Mutations in a nanobody designed against a DUF3297 family protein

The target is a DUF3297 family protein from Roseateles, or possibly one domain of it.

Target sequence: MSDTAAKPELPDHLSVDPRSPHYNAAVVEFDIGIRFNDKERFDVEEYCLSEGWIKVPVGRKVDRQGRPLTIKLKGKVEAFYK

Starting nanobody, numbered sequentially along the chain: QVQLQESGGGLVQAGGSLRLSCAASGSTGKFARMGWYRQAPGKQREFVAISYGGSTSYAGSVKGRFTISRDNAKNTVYLQMNSLEPEDTAVYYCNVFRTLQDYWGQGTQVTVSA

Here is the predicted structure of the unmutated complex.
């Protein structure tokens, strides 16, 4: 999709994992920002606006497939296109 | 958008070394995670190494032989591969990640001859 096409409305729930039912290829092609408790984070793998949480990596290790373990953090979540 | 430029692959004899590079370019340069995966013919893509938050992690089959590093100023990740074995023969893919964005390179061939 080009910069001249209308960006889709950011969904309430979005995951970067293509196996997730909350993955959305059209949305993730755009550069997305997430603020959590009024501070931008750059490591967000999943969010839900209505429930007020983000999932971010926890610890330093990944599983055997190279994916980080995540933890859910509850708080104020804002999503925006950059 | 983000574009990935991989380099450094090639043919090397067993016991030799190669250094892979992957430079990311685009509108922003902040990546939370950069890493390397590989895929041998007829096999599934497998994890090799990842750099995340100043930490590193390696697949067991390459630990002690491969070293990942990154240069955040250049948005570049490296893979130093030492003591190469024929079993390391594969296409090596660069992967970078930042909030809700996961990018993959086109791959670079590494061939290790006996």
């Amino acid at each position: 999709m080009s910069d001249t096409a209308a960006k889709p409305e950011l969904p309430d729930h979005l995951s970067v994992d293509p196996r997730s039912p909350h993955y959305n290829a059209a949305v993730v092609e755009f550069d997305i920002g997430i603020r959590f408790n009024d501070k931008e984070r750059f490591d967000v793998e999943e969010y839900c606006l209505s429930e007020g949480w983000i999932k971010v990596p926890v610890g330093r290790k990944v599983d055997r497939q190279g994916r980080p373990l995540t933890i859910k953090l509850k708080g104020k979540v804002e999503a925006f296109y950059k | 958008q983000v574009q990935l430029q991989e380099s450094g692959g090639g043919l090397v004899q067993a016991g030799g070394s190669l250094r892979l590079s992957c430079a990311a370019s685009g509108s922003t340069g902040k990546f939370a995670r950069m890493g390397w995966y590989r895929q041998a013919p007829g096999k599934q893509r497998e994890f090799v190494a990842i750099s995340y938050g100043g930490s590193t992690s390696y697949a067991g089959s390459v630990k002690g032989r491969f070293t990942i590093s990154r240069d955040n100023a250049k948005n570049t990740v490296y893979l130093q591969m030492n003591s190469l074995e024929p079993e390391d023969t594969a296409v090596y893919y660069c992967n970078v990640f930042r909030t809700l964005q996961d990018y993959w390179g086109q791959g670079t061939q590494v061939t290790v001859s006996a």

Nothing here was measured in the laboratory: every structure and outcome is a computed prediction.

For the F97M variant, the predicted binding affinity holds roughly steady. In the parent, the best design so far, CDR3 residue Phe97 rests against the target's Val16, Asp43 and Glu45, whereas the slimmer methionine reaches only Glu45. Elsewhere, binder Tyr52 gains a hydrogen bond and packing with target Asp43, and binder Tyr37 loses its hydrogen bond to the backbone of target Gly66. These changes may offset one another, and the parent is retained.

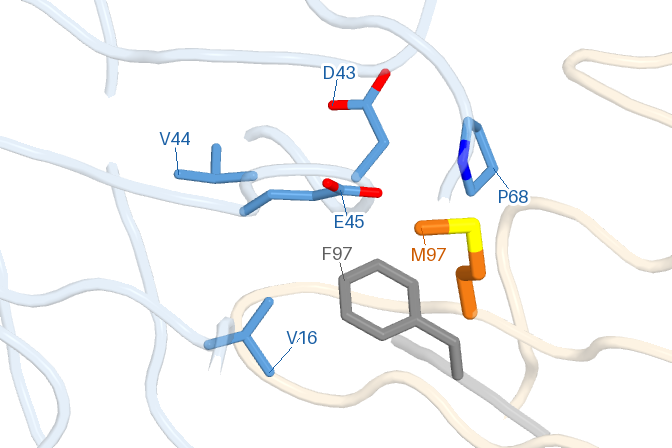
F97M is shown with target Val16, Asp43, Val44, Glu45 and Pro68, with the old side chain gray, the new one orange and target residues blue, as in all close-ups. Here and below, any dashes link polar atoms that lie close in one sampled model; the text follows the consensus of the predictions, so the two can differ.

The binder with F97W is predicted to underperform the parent. Tryptophan keeps the aromatic character of position 97 but adds a second ring, and the variant has no reliable placement on the target. The larger side chain may fit poorly beside target Val16, Asp43 and Glu45. Phe97 stays.

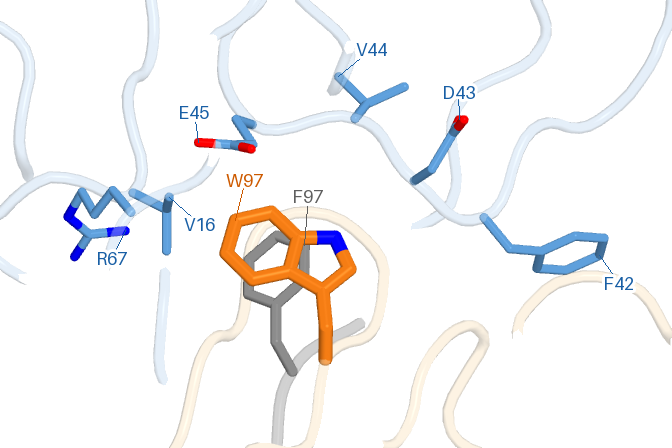
F97W is shown with target Val16, Phe42, Asp43, Val44, Glu45 and Arg67.

Introduced into the binder, R98Q gives a predicted affinity that is essentially conserved. Arg98 in CDR3 forms a salt bridge with target Asp31, while the neutral glutamine only grazes target Phe42. Binder Tyr103 picks up a hydrogen bond to Asp31, binder Leu100 adds contact with target Glu45, and binder Tyr37 shifts its hydrogen bond from the backbone of target Gly66 to that of Gln65. The salt bridge thus appears dispensable, perhaps because Asp31 finds another partner. The mutation is not kept.

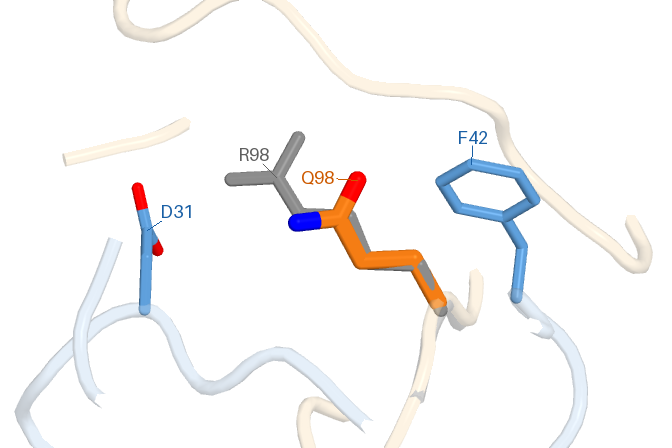
R98Q is shown with target Asp31 and Phe42.

The model indicates that L100S weakens the interface with the target. In the parent, Leu100 of CDR3 nestles among target Leu14, Ser15, Val16, Ile32, Ile34 and Tyr47, and its main chain hydrogen-bonds to that of target Val44. The serine variant cannot be positioned with confidence. A small, polar side chain probably leaves this largely hydrophobic pocket unfilled, and the parent is unchanged.

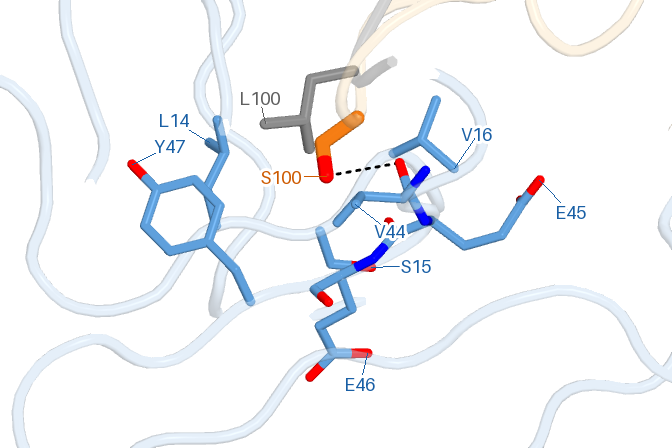
L100S is shown with target Leu14, Ser15, Val16, Val44, Glu45, Glu46 and Tyr47.

With L100N, predicted binding goes down. Asparagine is close to leucine in size and branching, yet no dependable binding mode emerges. Its amide needs hydrogen-bond partners that the pocket's aliphatic side chains cannot supply, which suggests that approximate shape is not enough. Leu100 is retained.

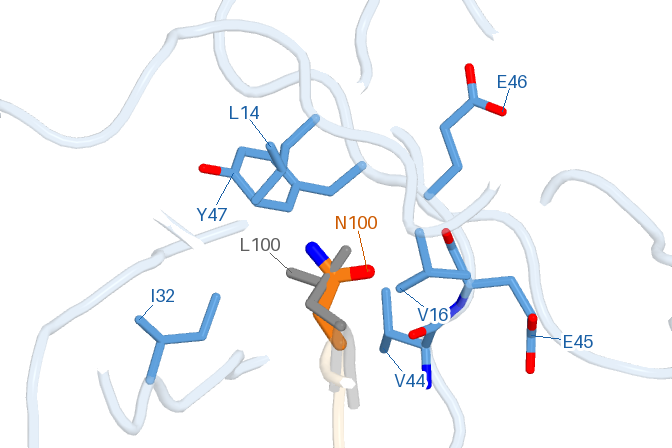
L100N is shown with target Leu14, Val16, Ile32, Val44, Glu45, Glu46 and Tyr47.

For the variant combining S55Q, T99G and L100K, the predicted affinity declines sharply. In the parent, Ser55 in CDR2 touches target Arg60. Thr99 in CDR3 lies against target Ile34, Phe42 and Val44 and hydrogen-bonds to the target backbone from Arg41 to Val44. Glycine removes that side chain and loosens the loop, while lysine brings a charge to the Leu100 pocket. Either could explain why the complex is no longer well defined, but none of the three mutations can be singled out, and all are discarded.

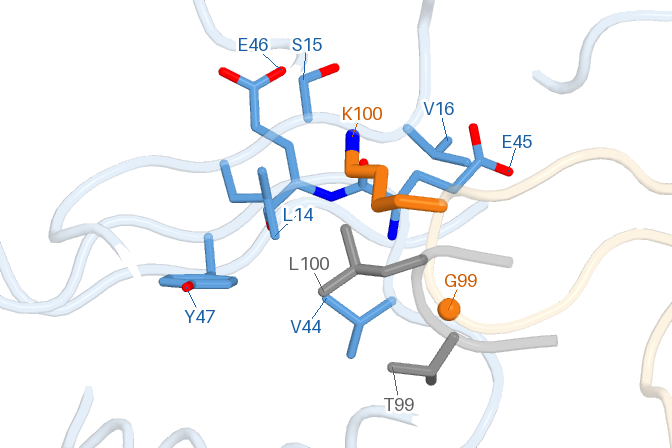
L100K and T99G are shown laid onto the parent's pose, with target Leu14, Ser15, Val16, Val44, Glu45, Glu46 and Tyr47.

The binder with L100D is expected to bind less well than the parent. Its position on the target is uncertain, so no new contacts can be assigned. Burying a carboxylate among target Leu14, Val16 and Ile32 would mean stripping away its water with little compensation. The mutation is dropped.

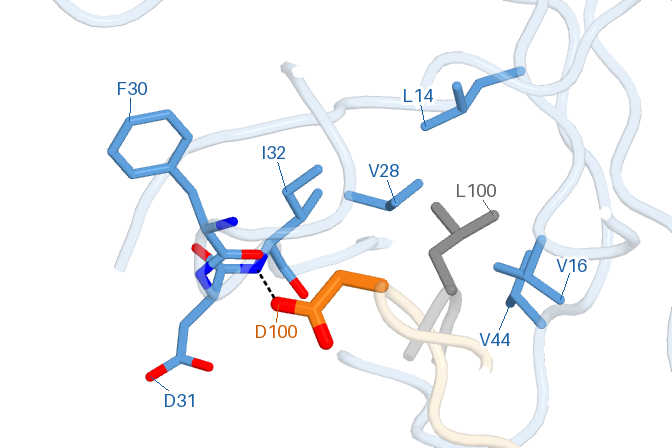
L100D is shown with target Leu14, Val16, Val28, Phe30, Asp31, Ile32 and Val44.

Placed in the binder, L100R gives a predicted affinity that is severely compromised. The variant does not settle into a credible complex. Although the target has acidic residues nearby, the pocket that holds leucine is mostly nonpolar, and arginine is probably both too long and too polar for it. The parent stands.

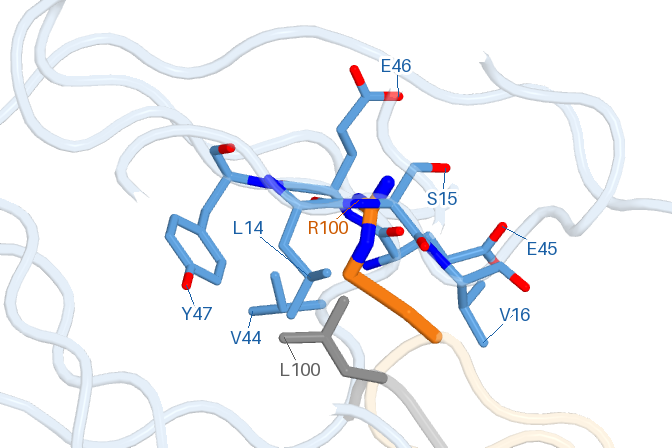
L100R is shown laid onto the parent's pose, with target Leu14, Ser15, Val16, Val44, Glu45, Glu46 and Tyr47.

According to the model, L100F weakens the interface. Phenylalanine preserves hydrophobicity, but this variant also lacks a trustworthy binding mode. The pocket seems to select for shape as well as nonpolar character, accepting a branched aliphatic chain more readily than a larger, flat ring. Leu100 remains.

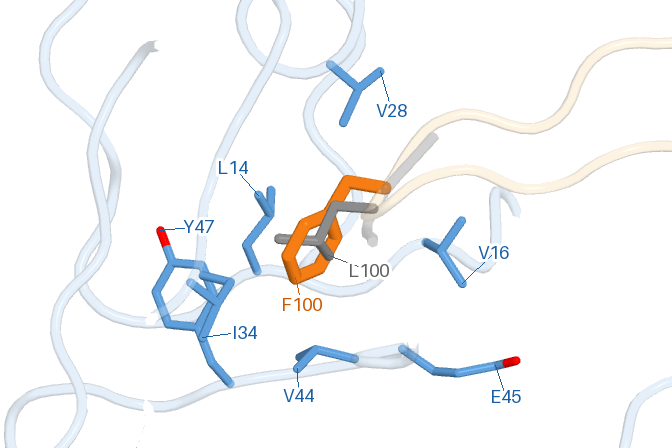
L100F is shown with target Leu14, Val16, Val28, Ile34, Val44, Glu45 and Tyr47.

With Q101R, predicted binding goes up. Gln101 in CDR3 hydrogen-bonds to the backbone of target Val28 and Phe30 and leans on Asp31. Arginine instead forms a salt bridge with Asp31, lies along Glu29 and hydrogen-bonds to its backbone. A long, positive side chain plausibly suits this acidic patch. The neighbors also adjust: binder Arg98 now touches target Phe42, and binder Thr99 gains contact with target Gly33 while giving up its contacts with Asp43 and Val44. This variant becomes the parent.

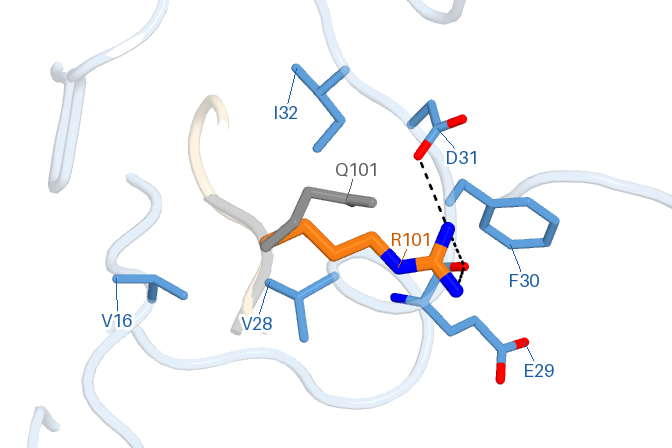
Q101R is shown with target Val16, Val28, Glu29, Phe30, Asp31 and Ile32.

For the variant with S55K, L100R and R101N, the computed affinity declines steeply. Lysine places a positive charge near target Arg60, arginine replaces the pocket-filling leucine, and asparagine cannot form a salt bridge with target Asp31. No reliable complex results. L100R was highly unfavorable alone and may account for the loss, so little can be concluded about the other two mutations. None is kept.

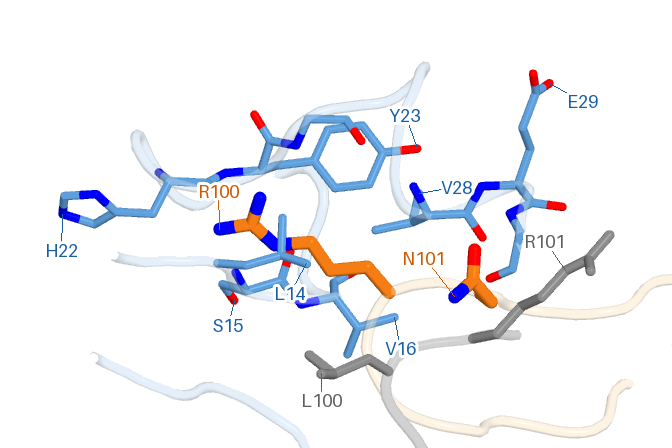
L100R and R101N are shown laid onto the parent's pose, with target Leu14, Ser15, Val16, His22, Tyr23, Asn24, Val28, Glu29 and Phe30.

The binder with Y52V, G54K and R101P is predicted to fall far short of the parent. In CDR2, valine removes the Tyr52 ring that rests on target Pro57, and lysine replaces Gly54, which has no consistent target contact. In CDR3, proline removes the charge paired with target Asp31 and constrains the backbone next to Leu100. The variant's placement is uncertain, and the effects of the mutations cannot be separated. The parent is retained.

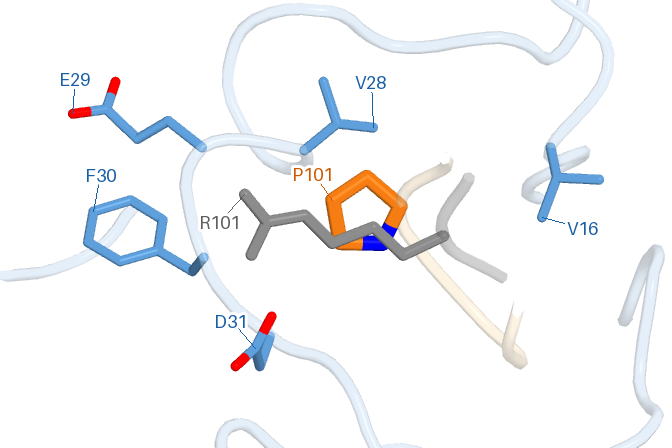
R101P is shown with target Val16, Val28, Glu29, Phe30 and Asp31.

Introduced into the Arg101 parent, F97M gives a predicted affinity that is greatly reduced. Phe97 here covers target Val16, Asp43, Val44 and Glu45, and methionine again keeps only Glu45. This time the salt bridge between Arg33 in CDR1 and target Glu45 also disappears, as does the contact of binder Arg98 with target Phe42. The same mutation was about neutral in the starting design, so its effect appears to depend on the surrounding residues. It is not adopted.

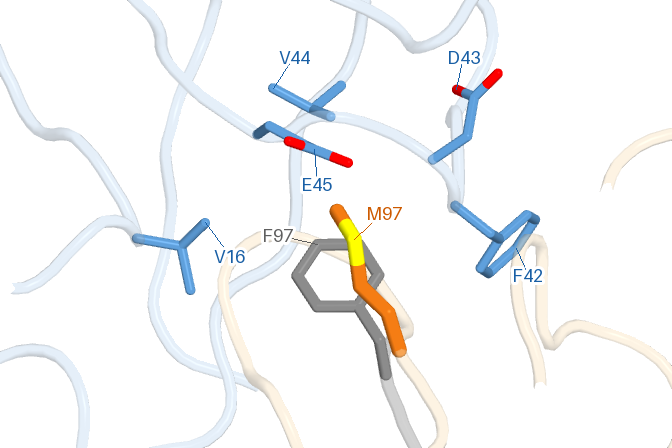
F97M is shown with target Val16, Phe42, Asp43, Val44 and Glu45.

The model indicates that S55H greatly strengthens the interface with the target. Ser55 touches only target Arg60, whereas histidine lies against both Gly59 and Arg60, and nearby binder Ser57 gains contact with target Val62. The imidazole ring offers a broader surface than serine, which probably seats CDR2 more fully on this target loop. The variant becomes the parent, carrying both His55 and Arg101.

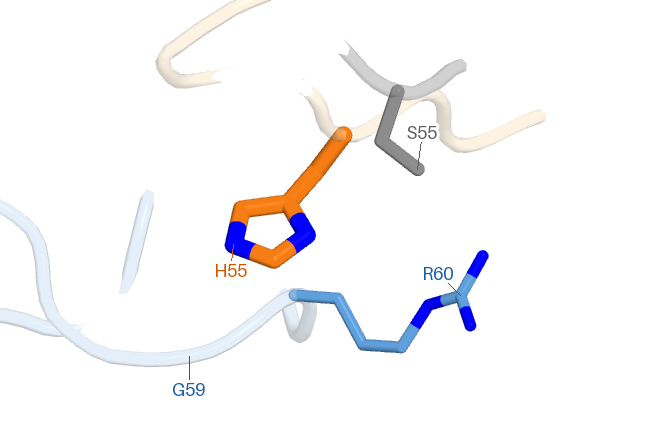
S55H is shown with target Gly59 and Arg60.

With S57N, F97M and D102E together, predicted binding goes up. Asn57 in CDR2 keeps the contact with target Val62 and adds a hydrogen bond to the backbone of Arg60. In CDR3, Met97 again touches only target Glu45. Glu102 preserves the salt bridge that aspartate made with target Arg67, and its longer chain also reaches Val16, which position 97 has released. Binder Leu100 gains contact with Val16 too, while losing target Ile32. These additions may compensate for the missing phenyl ring, but no single mutation can be credited. All three are carried forward.

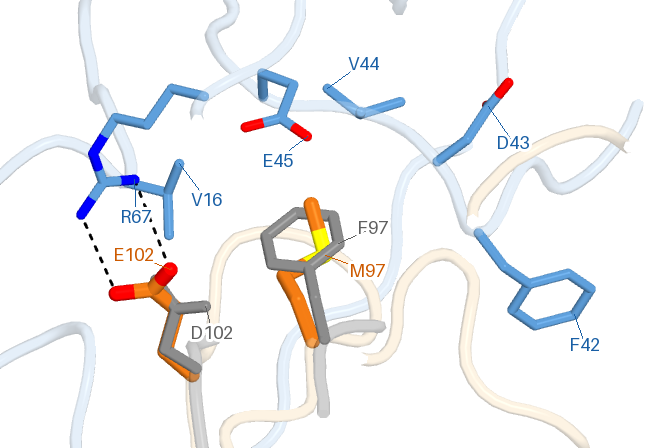
F97M and D102E are shown with target Val16, Phe42, Asp43, Val44, Glu45 and Arg67.

For the M97W variant, the predicted binding affinity declines markedly. Tryptophan extends the contact from target Glu45 alone to Val16, Asp43 and Val44 as well, and binder Thr99 gains packing on target Phe42. However, binder His55, Arg98 and Thr99 lose contact with target Gly59, Phe42 and Ile32, respectively. As with F97W, the bulky indole may disturb the fit, so more contact at one position need not mean a better interface. Met97 stays.

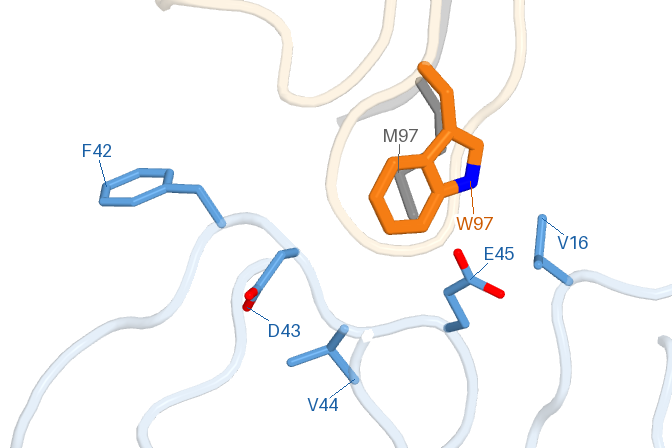
M97W is shown with target Val16, Phe42, Asp43, Val44 and Glu45.

The best design carries S55H, S57N, F97M, Q101R and D102E. It has a confidently modelled interface and is predicted to bind far better than the starting nanobody.

Final sequence: QVQLQESGGGLVQAGGSLRLSCAASGSTGKFARMGWYRQAPGKQREFVAISYGGHTNYAGSVKGRFTISRDNAKNTVYLQMNSLEPEDTAVYYCNVMRTLREYWGQGTQVTVSA

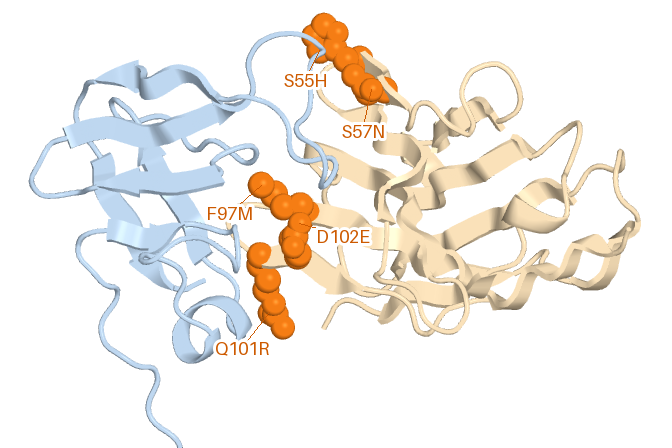
The final complex is shown with the target pale blue, the binder pale orange and the side chains that differ from the start as orange spheres.

The predictions favor a binder anchored through CDR3, with the main chain at positions 99 and 100 hydrogen-bonded to target Phe42 and Val44. Leucine at 100 fills the pocket around target Leu14, Val16, Ile34 and Tyr47, and is preferred to every replacement tried. Around this anchor, the favored design matches the target's charges: Arg101 pairs with target Asp31, Arg33 with target Glu45, and Glu102 with target Arg67, although only the choice at 101 was tested alone. Position 98 tolerates a neutral glutamine in the starting design.

In CDR2, the predictions favor histidine at 55 against target Gly59 and Arg60, accompanied in the best design by Tyr52 and Asn57, which hydrogen-bond to the same loop's backbone. Position 97 suits phenylalanine, or methionine in some sequence contexts. The changes to avoid are tryptophan at 97 and small polar, charged or aromatic side chains at 100.